# Shaping a minibinder against a Bacillus thioesterase

The starting design is a 68-residue minibinder whose three helices lie against a thioesterase from Bacillus. All structures and outcomes here are model predictions, not experimental findings.

Target: MQSKKEHLYHFTNVLDFEYICLEKKGLGFPELEEVMFSYVLSMPQGTLEFKECWISREYVEGEELRTVQVTFEDSKIKKAVRLWGSKRNIDGKVLAMTMDFLNLETKELEYEMDILKVAQKN

Starting design: MKLMSEEQREIARQVLRPLFRIMKEDGYSAEELFENNVEYYEEKLASGEITPEQFEERIEILREVIEQ

Structure prediction before any mutation:
């Protein structure tokens, strides 16, 4: 079964991301988006600047998978770091998040590391 | 297989420290976060998905970002 990724939201400004999260909180906005938003707000001031966030969905084996992807970049050295996680709609579980190091000049993925988020215990 | 450069290692600290802070605020203990990730990476080491050098690198960064 082919998966087709559909971009639901694209934010290039952290305040727009915050605004949407606040408006949708009472409408069952998914936990993944809230966690990633809290992460964006918690990033320390430094050489990395918020570049963009994509919220996407795709269907894998007939089930909806929601993906949130946040990119920070340092335009002086043409490098970026991207953090992303996905959850299946049916169980809401986020098992891992992935950190990517990107070279903006070559478009290469320089390093990838996944980090286990402790999922809901059952 | 690649290891992180020193520059990437510093960026990883900046990225991962707040991520684990949020998880701790969500109720996970530092020990739980560390042990779960170590077990996860042990599985990847056993399967050959990562090298021993990569495993040691990941353990080192986990200690730096979870306990700070």
């Amino acid at each position: 079964m082919q998966s087709k990724k559909e971009h639901l939201y694209h934010f290039t400004n952290v305040l727009d991301f915050e605004y949407i999260c606040l408006e949708k909180k009472g409408l069952g906005f998914p936990e993944l988006e809230e966690v990633m938003f809290s992460y964006v707000l918690s990033m320390p001031q430094g050489t990395l600047e918020f570049k963009e966030c994509w919220i996407s969905r795709e269907y894998v084996e007939g089930e909806e998978l929601r993906t949130v992807q946040v990119t920070f970049e340092d335009s002086k050295i043409k490098k970026a770091v991207r953090l992303w996680g996905s959850k299946r709609n049916i169980d809401g579980k986020v098992l891992a998040m992935t950190m990517d190091f990107l070279n903006l000049e070559t478009k290469e993925l320089e390093y990838e590391m996944d980090i286990l988020k402790v999922a809901q215990k059952n | 297989m690649k290891l992180m450069s020193e520059e990437q290692r510093e960026i990883a600290r900046q990225v991962l420290r707040p991520l684990f802070r949020i998880m701790k605020e969500d109720g996970y203990s530092a020990e739980e976060l560390f042990e779960n990730n170590v077990e996860y990476y042990e599985e990847k080491l056993a399967s050959g998905e990562i090298t021993p050098e990569q495993f040691e690198e990941r353990i080192e960064i986990l200690r730096e970002v979870i306990e700070q």

Helix 1 of the binder sets I11, V15, L16 and L19 against a largely hydrophobic surface formed by the target's helical Y39 and its strand residues V81, M97, M99, F101 and I115. Helices 2 and 3 follow the target strand from Y111 to V118, adding hydrogen bonds and salt bridges. Each mutant is made from, and compared with, the best design so far, called the baseline.

## Helix 1 and the adjoining loop

Is the V15A/L19Q/N37H mutant a poorer binder than the baseline? Yes, it is predicted to be poorer. V15 and L19 normally cover hydrophobic target residues including V81, M97 and M99, while N37 hydrogen-bonds to the backbone of target L116. Losing nonpolar surface may hurt, but the mutant cannot be placed reliably, and no single substitution can be blamed.

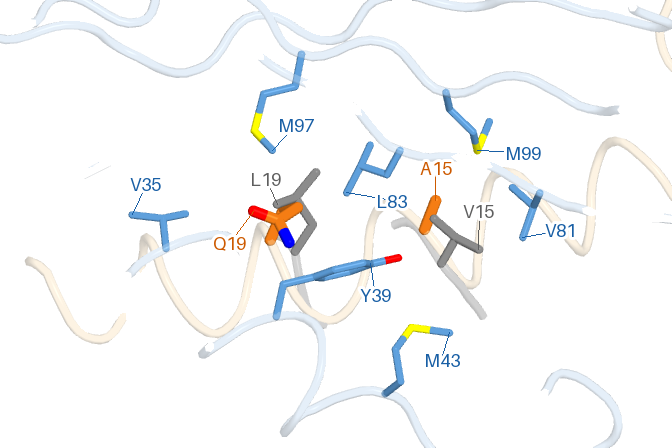
L19Q and V15A laid onto the baseline pose near target Y39, V81, M97 and M99, with old side chains gray, new ones orange and target residues blue. Only one of the repeated predictions is pictured each time, with dashes for its possible hydrogen bonds; the description keeps to bonds found in a majority of the models.

How does binding shift, if at all, with D26K? Predicted binding shifts sharply upward, and this mutant becomes the baseline. D26 has no steady partner, whereas K26 forms a salt bridge with target E34 and rests against V35. Binder M23 also gains contacts, though some packing elsewhere on helix 1 is lost. A long, positive side chain probably suits this acidic stretch of target helix better than a short, negative one.

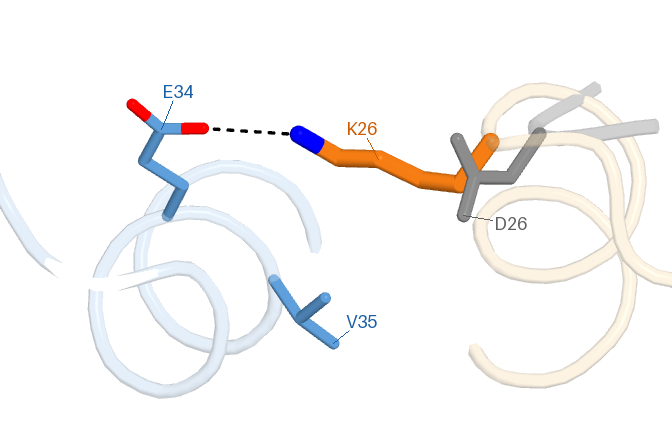
D26K beside target E34 and V35.

Does G27Y push affinity up or down? Down, in the prediction. The loop glycine only grazes target K121. Tyrosine reaches target E31 and V35 and hydrogen-bonds to E34, but binder K26 loses its contact with V35, and binder Y28 loses hydrogen bonds to the target backbone. The ring may cost its neighbors more than it contributes, or the loop may need glycine's flexibility.

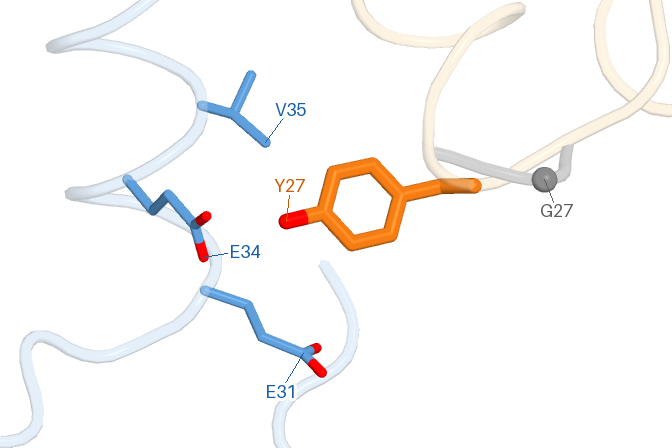
G27Y beside target E31, E34 and V35.

## The target strand and the hydrophobic center

Would you keep Y40S or drop it? Keep it; predicted binding improves, and it joins the baseline. Tyrosine lies against target D114 and K117, whereas serine hydrogen-bonds to D114. Binder R58 also gains a salt bridge with that aspartate, and binder N37 meets target I115. Removing the ring may let the binder settle more snugly along the strand.

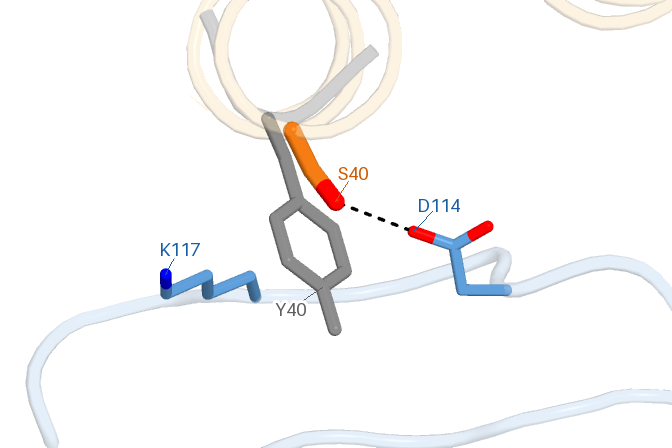
Y40S beside target D114 and K117.

Does V15L/L16M/P18A retain less affinity than the baseline? No, it is predicted to hold more, and all three substitutions carry forward. The binder shifts: position 15 trades target V81 and L83 for packing against V35, Y39 and M99. M16 keeps target I115 but not M99, and position 18 moves from target Y39 and M43 to V35. Leucine offers more hydrophobic surface, and replacing proline may regularize the helix, but their contributions cannot be separated.

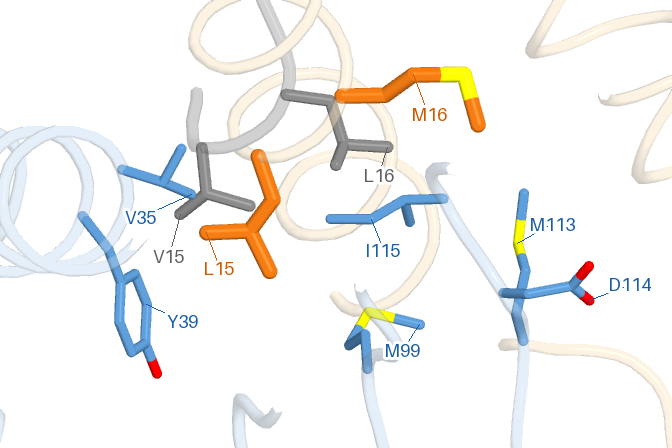
V15L and L16M near target V35, Y39, M99 and I115, with the old binder laid onto the new pose.

Is Q8I/N37E a poorer binder than the baseline? Yes, it is modelled as poorer. Position 8 touches target F101 either way. N37 hydrogen-bonds to the backbone of target I115 and K117, while E37 keeps only the K117 bond and brings negative charge near target D114. Repulsion and the loss of an amide donor are plausible causes, though Q8I may contribute.

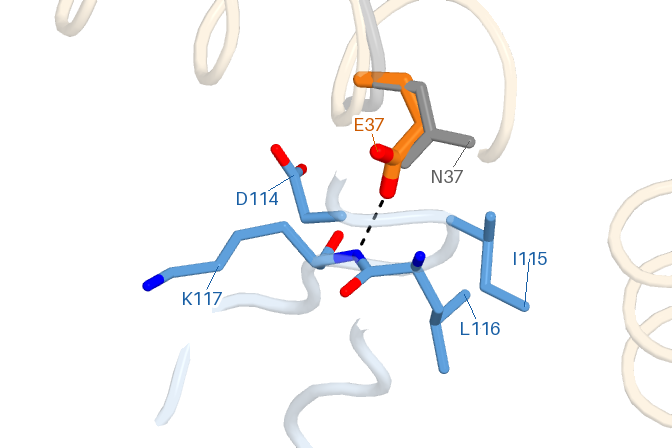
N37E beside target D114, I115, L116 and K117.

Which way, if any, does binding shift with L19A/R58Q? Computed binding shifts upward, and the pair enters the baseline. L19 sits against target V35, M97, I115 and L116, which alanine merely brushes. Q58 preserves arginine's contacts with target Y111, E112 and M113 but gives up the D114 salt bridge. These losses do not explain the gain. It may come from binder L15, F20 and N36, which now reach target I115, L116 and K117, respectively.

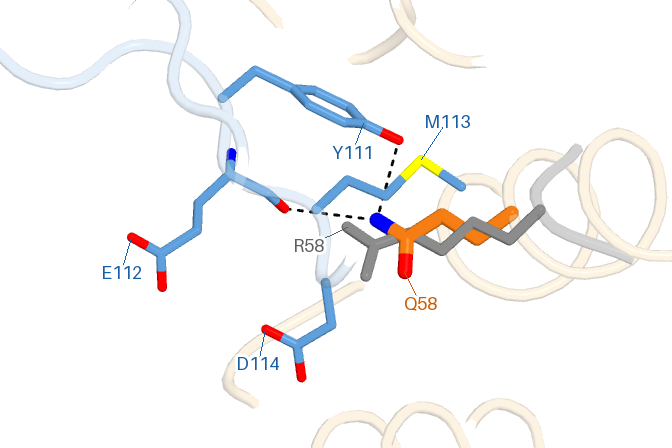
R58Q beside target Y111, E112, M113 and D114.

## Facing the target helix

In your view, does A18E/R21H/E32K push affinity up or down? Neither direction, the prediction suggests, so the baseline stands. E18 keeps alanine's contact with target V35 and adds S38, perhaps offsetting its closeness to the like-charged target E34. R21 and E32 only skim the target, and their replacements find no steady partners.

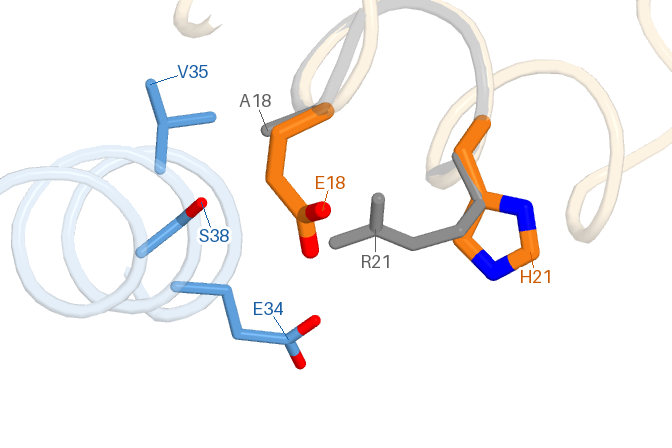
A18E and R21H near target E34, V35 and S38.

Would you keep or drop A18Q? Drop it; predicted binding suffers greatly. Alanine rests on target V35, while glutamine scarcely reaches S38. Despite some new packing elsewhere, binder I11 loses target Y39 and I77, and binder Q14 loses its bond to the S38 backbone. Helix 1 seems to be seated differently, but size alone is an incomplete explanation, since the similarly sized glutamate is tolerated in the preceding mutant.

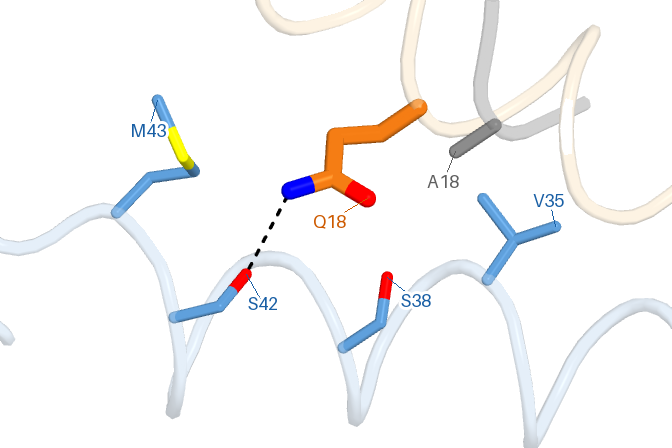
A18Q near target V35, S38, S42 and M43.

Does L15V/A19E/K44W retain less affinity than the baseline? Yes, it is expected to retain less. V15 gains target L83 but loses Y39 and M99. E19 puts a carboxylate among hydrophobic target residues V35, M97, I115 and L116, and W44 replaces salt bridges to target E112 and D114 with a hydrogen bond to D114. Any of these could be costly.

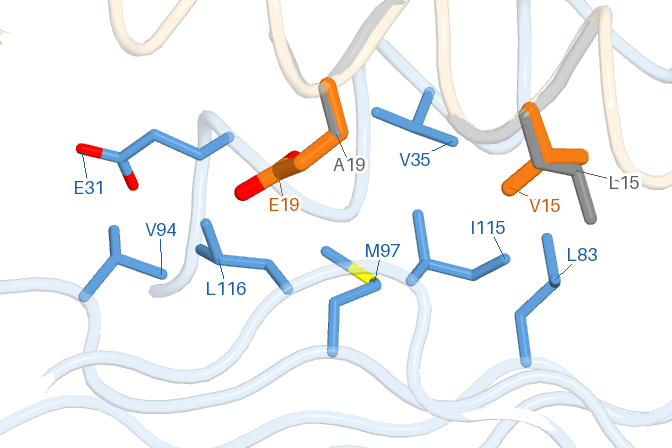
L15V and A19E near target V35, L83, M97, I115 and L116.

## Helix 2 and the amino terminus

Is N36D a poorer binder than the baseline? No, it is predicted to be equivalent, and N36 stays. Asparagine touches target K117 and hydrogen-bonds to its backbone. Aspartate instead meets target V118 and A119 and bonds to the A119 backbone, apparently an even trade.

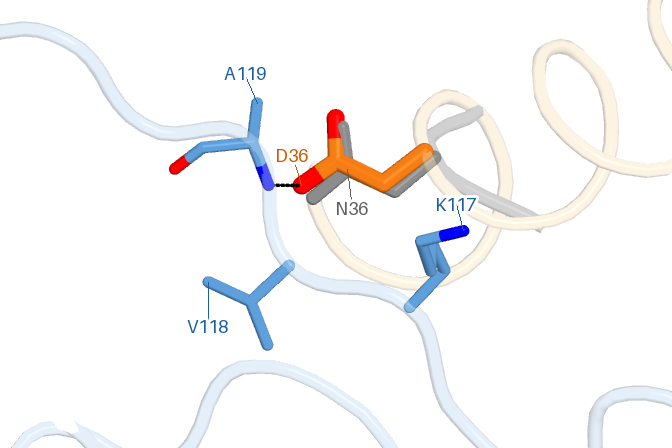
N36D beside target K117, V118 and A119.

Can you tell how binding shifts with K44R? Modelled binding hardly shifts, so lysine remains. Both side chains form salt bridges with target E112 and D114. Arginine adds packing against E112, but the shared positive charge is probably what counts.

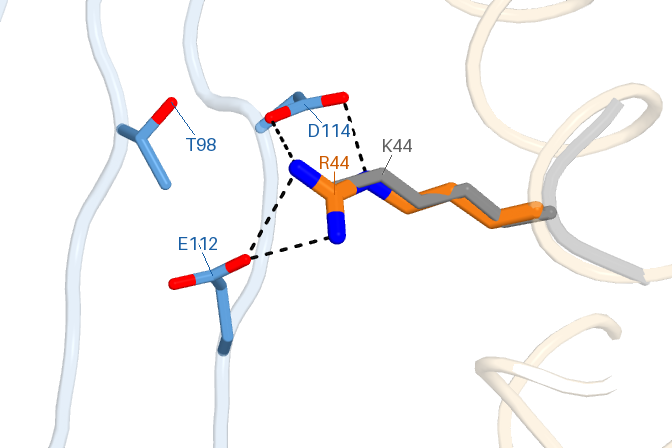
K44R near target T98, E112 and D114.

Does M1L/L3V move affinity up or down? Neither, according to the prediction, and the baseline is unchanged. Position 1 has no steady target contact in either form, and position 3 only grazes target Y111. Conservative substitutions this peripheral presumably have little to alter.

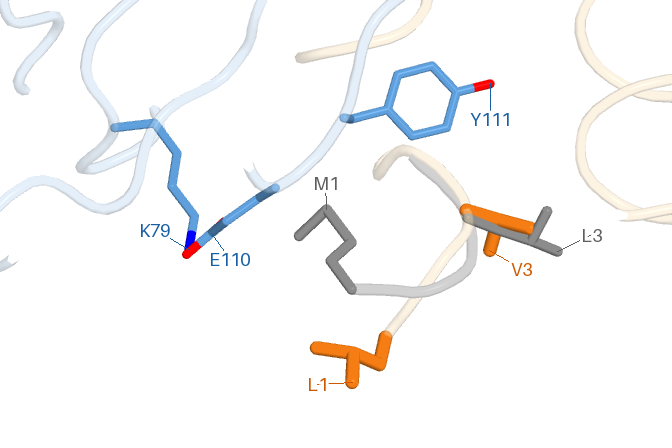
M1L and L3V with target K79, E110 and Y111.

## Across the central face

Is A19G/R21N/Q54M one to keep or to drop? Drop it; computed binding suffers. Position 19 remains in only light contact, position 21 loses a faint touch on target E34, and M54 meets target Y111 as glutamine does. Elsewhere, binder Q14 loses hydrogen bonds to target S38 and S42, and binder I11 leaves target Y39. Glycine and asparagine both favor helices less than the residues they replace, so helix 1 may be disturbed.

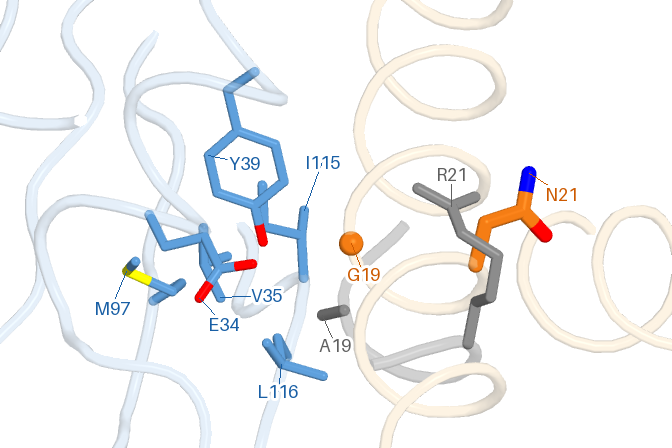
A19G and R21N near target E34, V35, Y39 and I115.

Does A12V/Q14Y/N37W hold less affinity than the baseline? Yes, its predicted affinity is lower. Position 12 moves from target M99 to F101 and M113. Y14 lies against target S38 and S42 without glutamine's hydrogen bonds, and W37 keeps the backbone bond to target I115 but loses the one to K117. Added bulk seems a poor exchange for these polar contacts, though no substitution is tested alone.

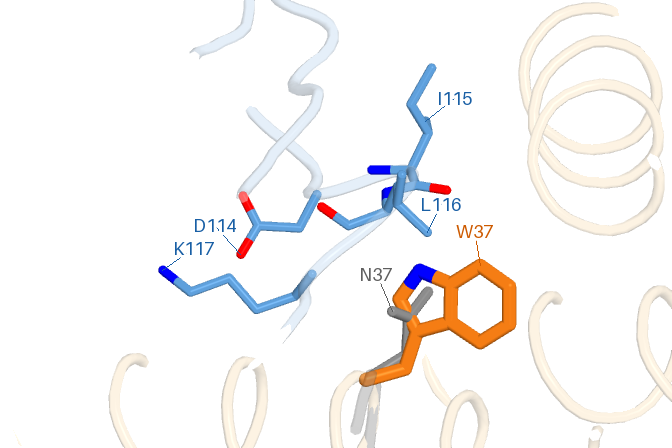
N37W beside target D114, I115, L116 and K117.

Is L15S a poorer binder than the baseline? Yes, it is predicted to be far poorer. Leucine spans target V35, Y39, M99 and I115, whereas serine reaches only Y39, to which it hydrogen-bonds. Binder I11 and Q14 lose contacts too. A small polar group probably cannot fill this hydrophobic space between the target's helix and strands.

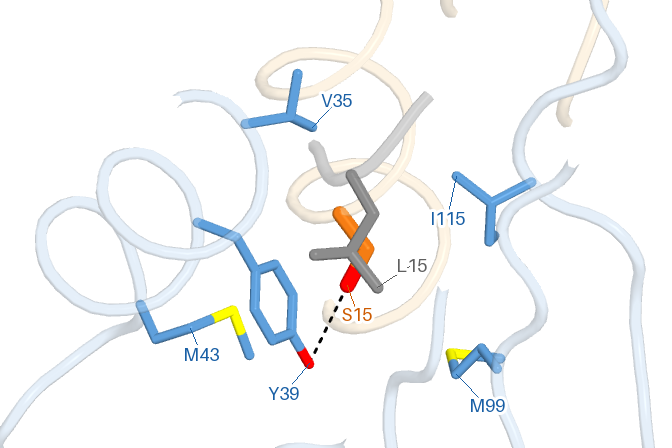
L15S among target V35, Y39, M43, M99 and I115.

## The rim of the interface

How does binding shift, if at all, with N36L? Predicted binding stays about level, and the baseline stands. Leucine gives up asparagine's packing and backbone hydrogen bond at target K117 and leans on V118. Together with N36D, this suggests that position 36 accepts varied chemistry.

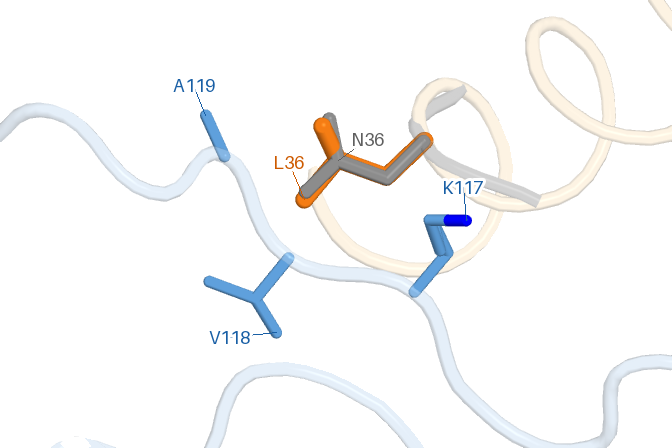
N36L beside target K117, V118 and A119.

Would you expect Q8E to push affinity up or down? Neither direction, as modelled, so Q8 stays. Glutamate keeps glutamine's contacts with target I77 and F101 and adds a salt bridge to K79. The cost of drawing the charges out of water may cancel their attraction.

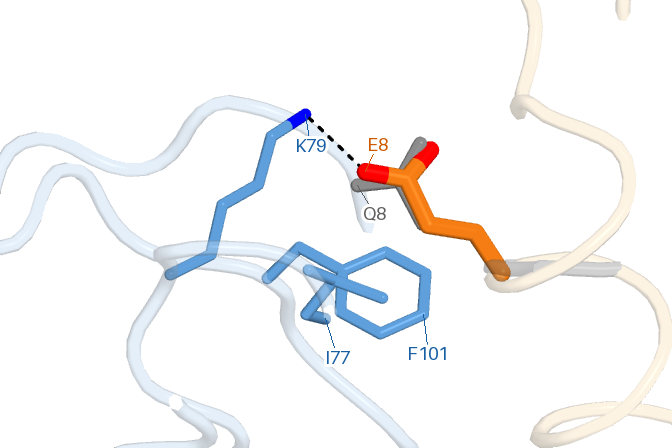
Q8E beside target I77, K79 and F101.

## The whole interface

The best design carries V15L/L16M/P18A/L19A/D26K/Y40S/R58Q. It is predicted to bind far better than the starting design, and its interface is modelled with confidence.

Final design: MKLMSEEQREIARQLMRAAFRIMKEKGYSAEELFENNVESYEEKLASGEITPEQFEEQIEILREVIEQ

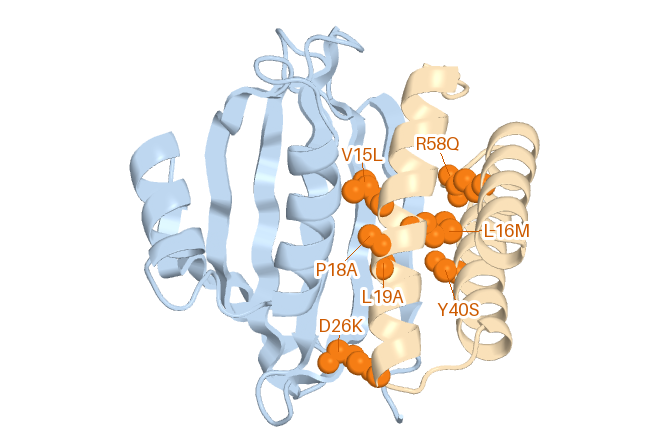
The final complex, with the target pale blue, the binder pale orange and side chains that differ from the start as orange spheres.

The predictions favor a hydrophobic face on helix 1, centered on a leucine at position 15 that reaches target V35, Y39, M99 and I115, with support from binder I11, M16, F20 and M23. Alanines at 18 and 19 suit this arrangement, though each arrives alongside other substitutions. Around that center, the favored design sets positive side chains against acidic patches: K26 by target E31 and E34, finally pairing with E31, and lysine or arginine at 44 by target E112 and D114.

Neutral polar side chains supply key hydrogen bonds: a small serine at 40 to target D114, Q14 to target S38 and S42, N37 to the target's strand backbone, and Q58 to target Y111 and E112. Binder positions 1, 3 and 36 tolerate the substitutions tried.

The predictions argue most clearly against serine at 15 and glutamine at 18, and also against tyrosine in place of the loop glycine at 27. Combined mutants suggest avoiding polar residues or glycine at 19, and acidic or bulky residues at 37. Against this target, a new contact appears to be worth little if it unseats the contacts around it.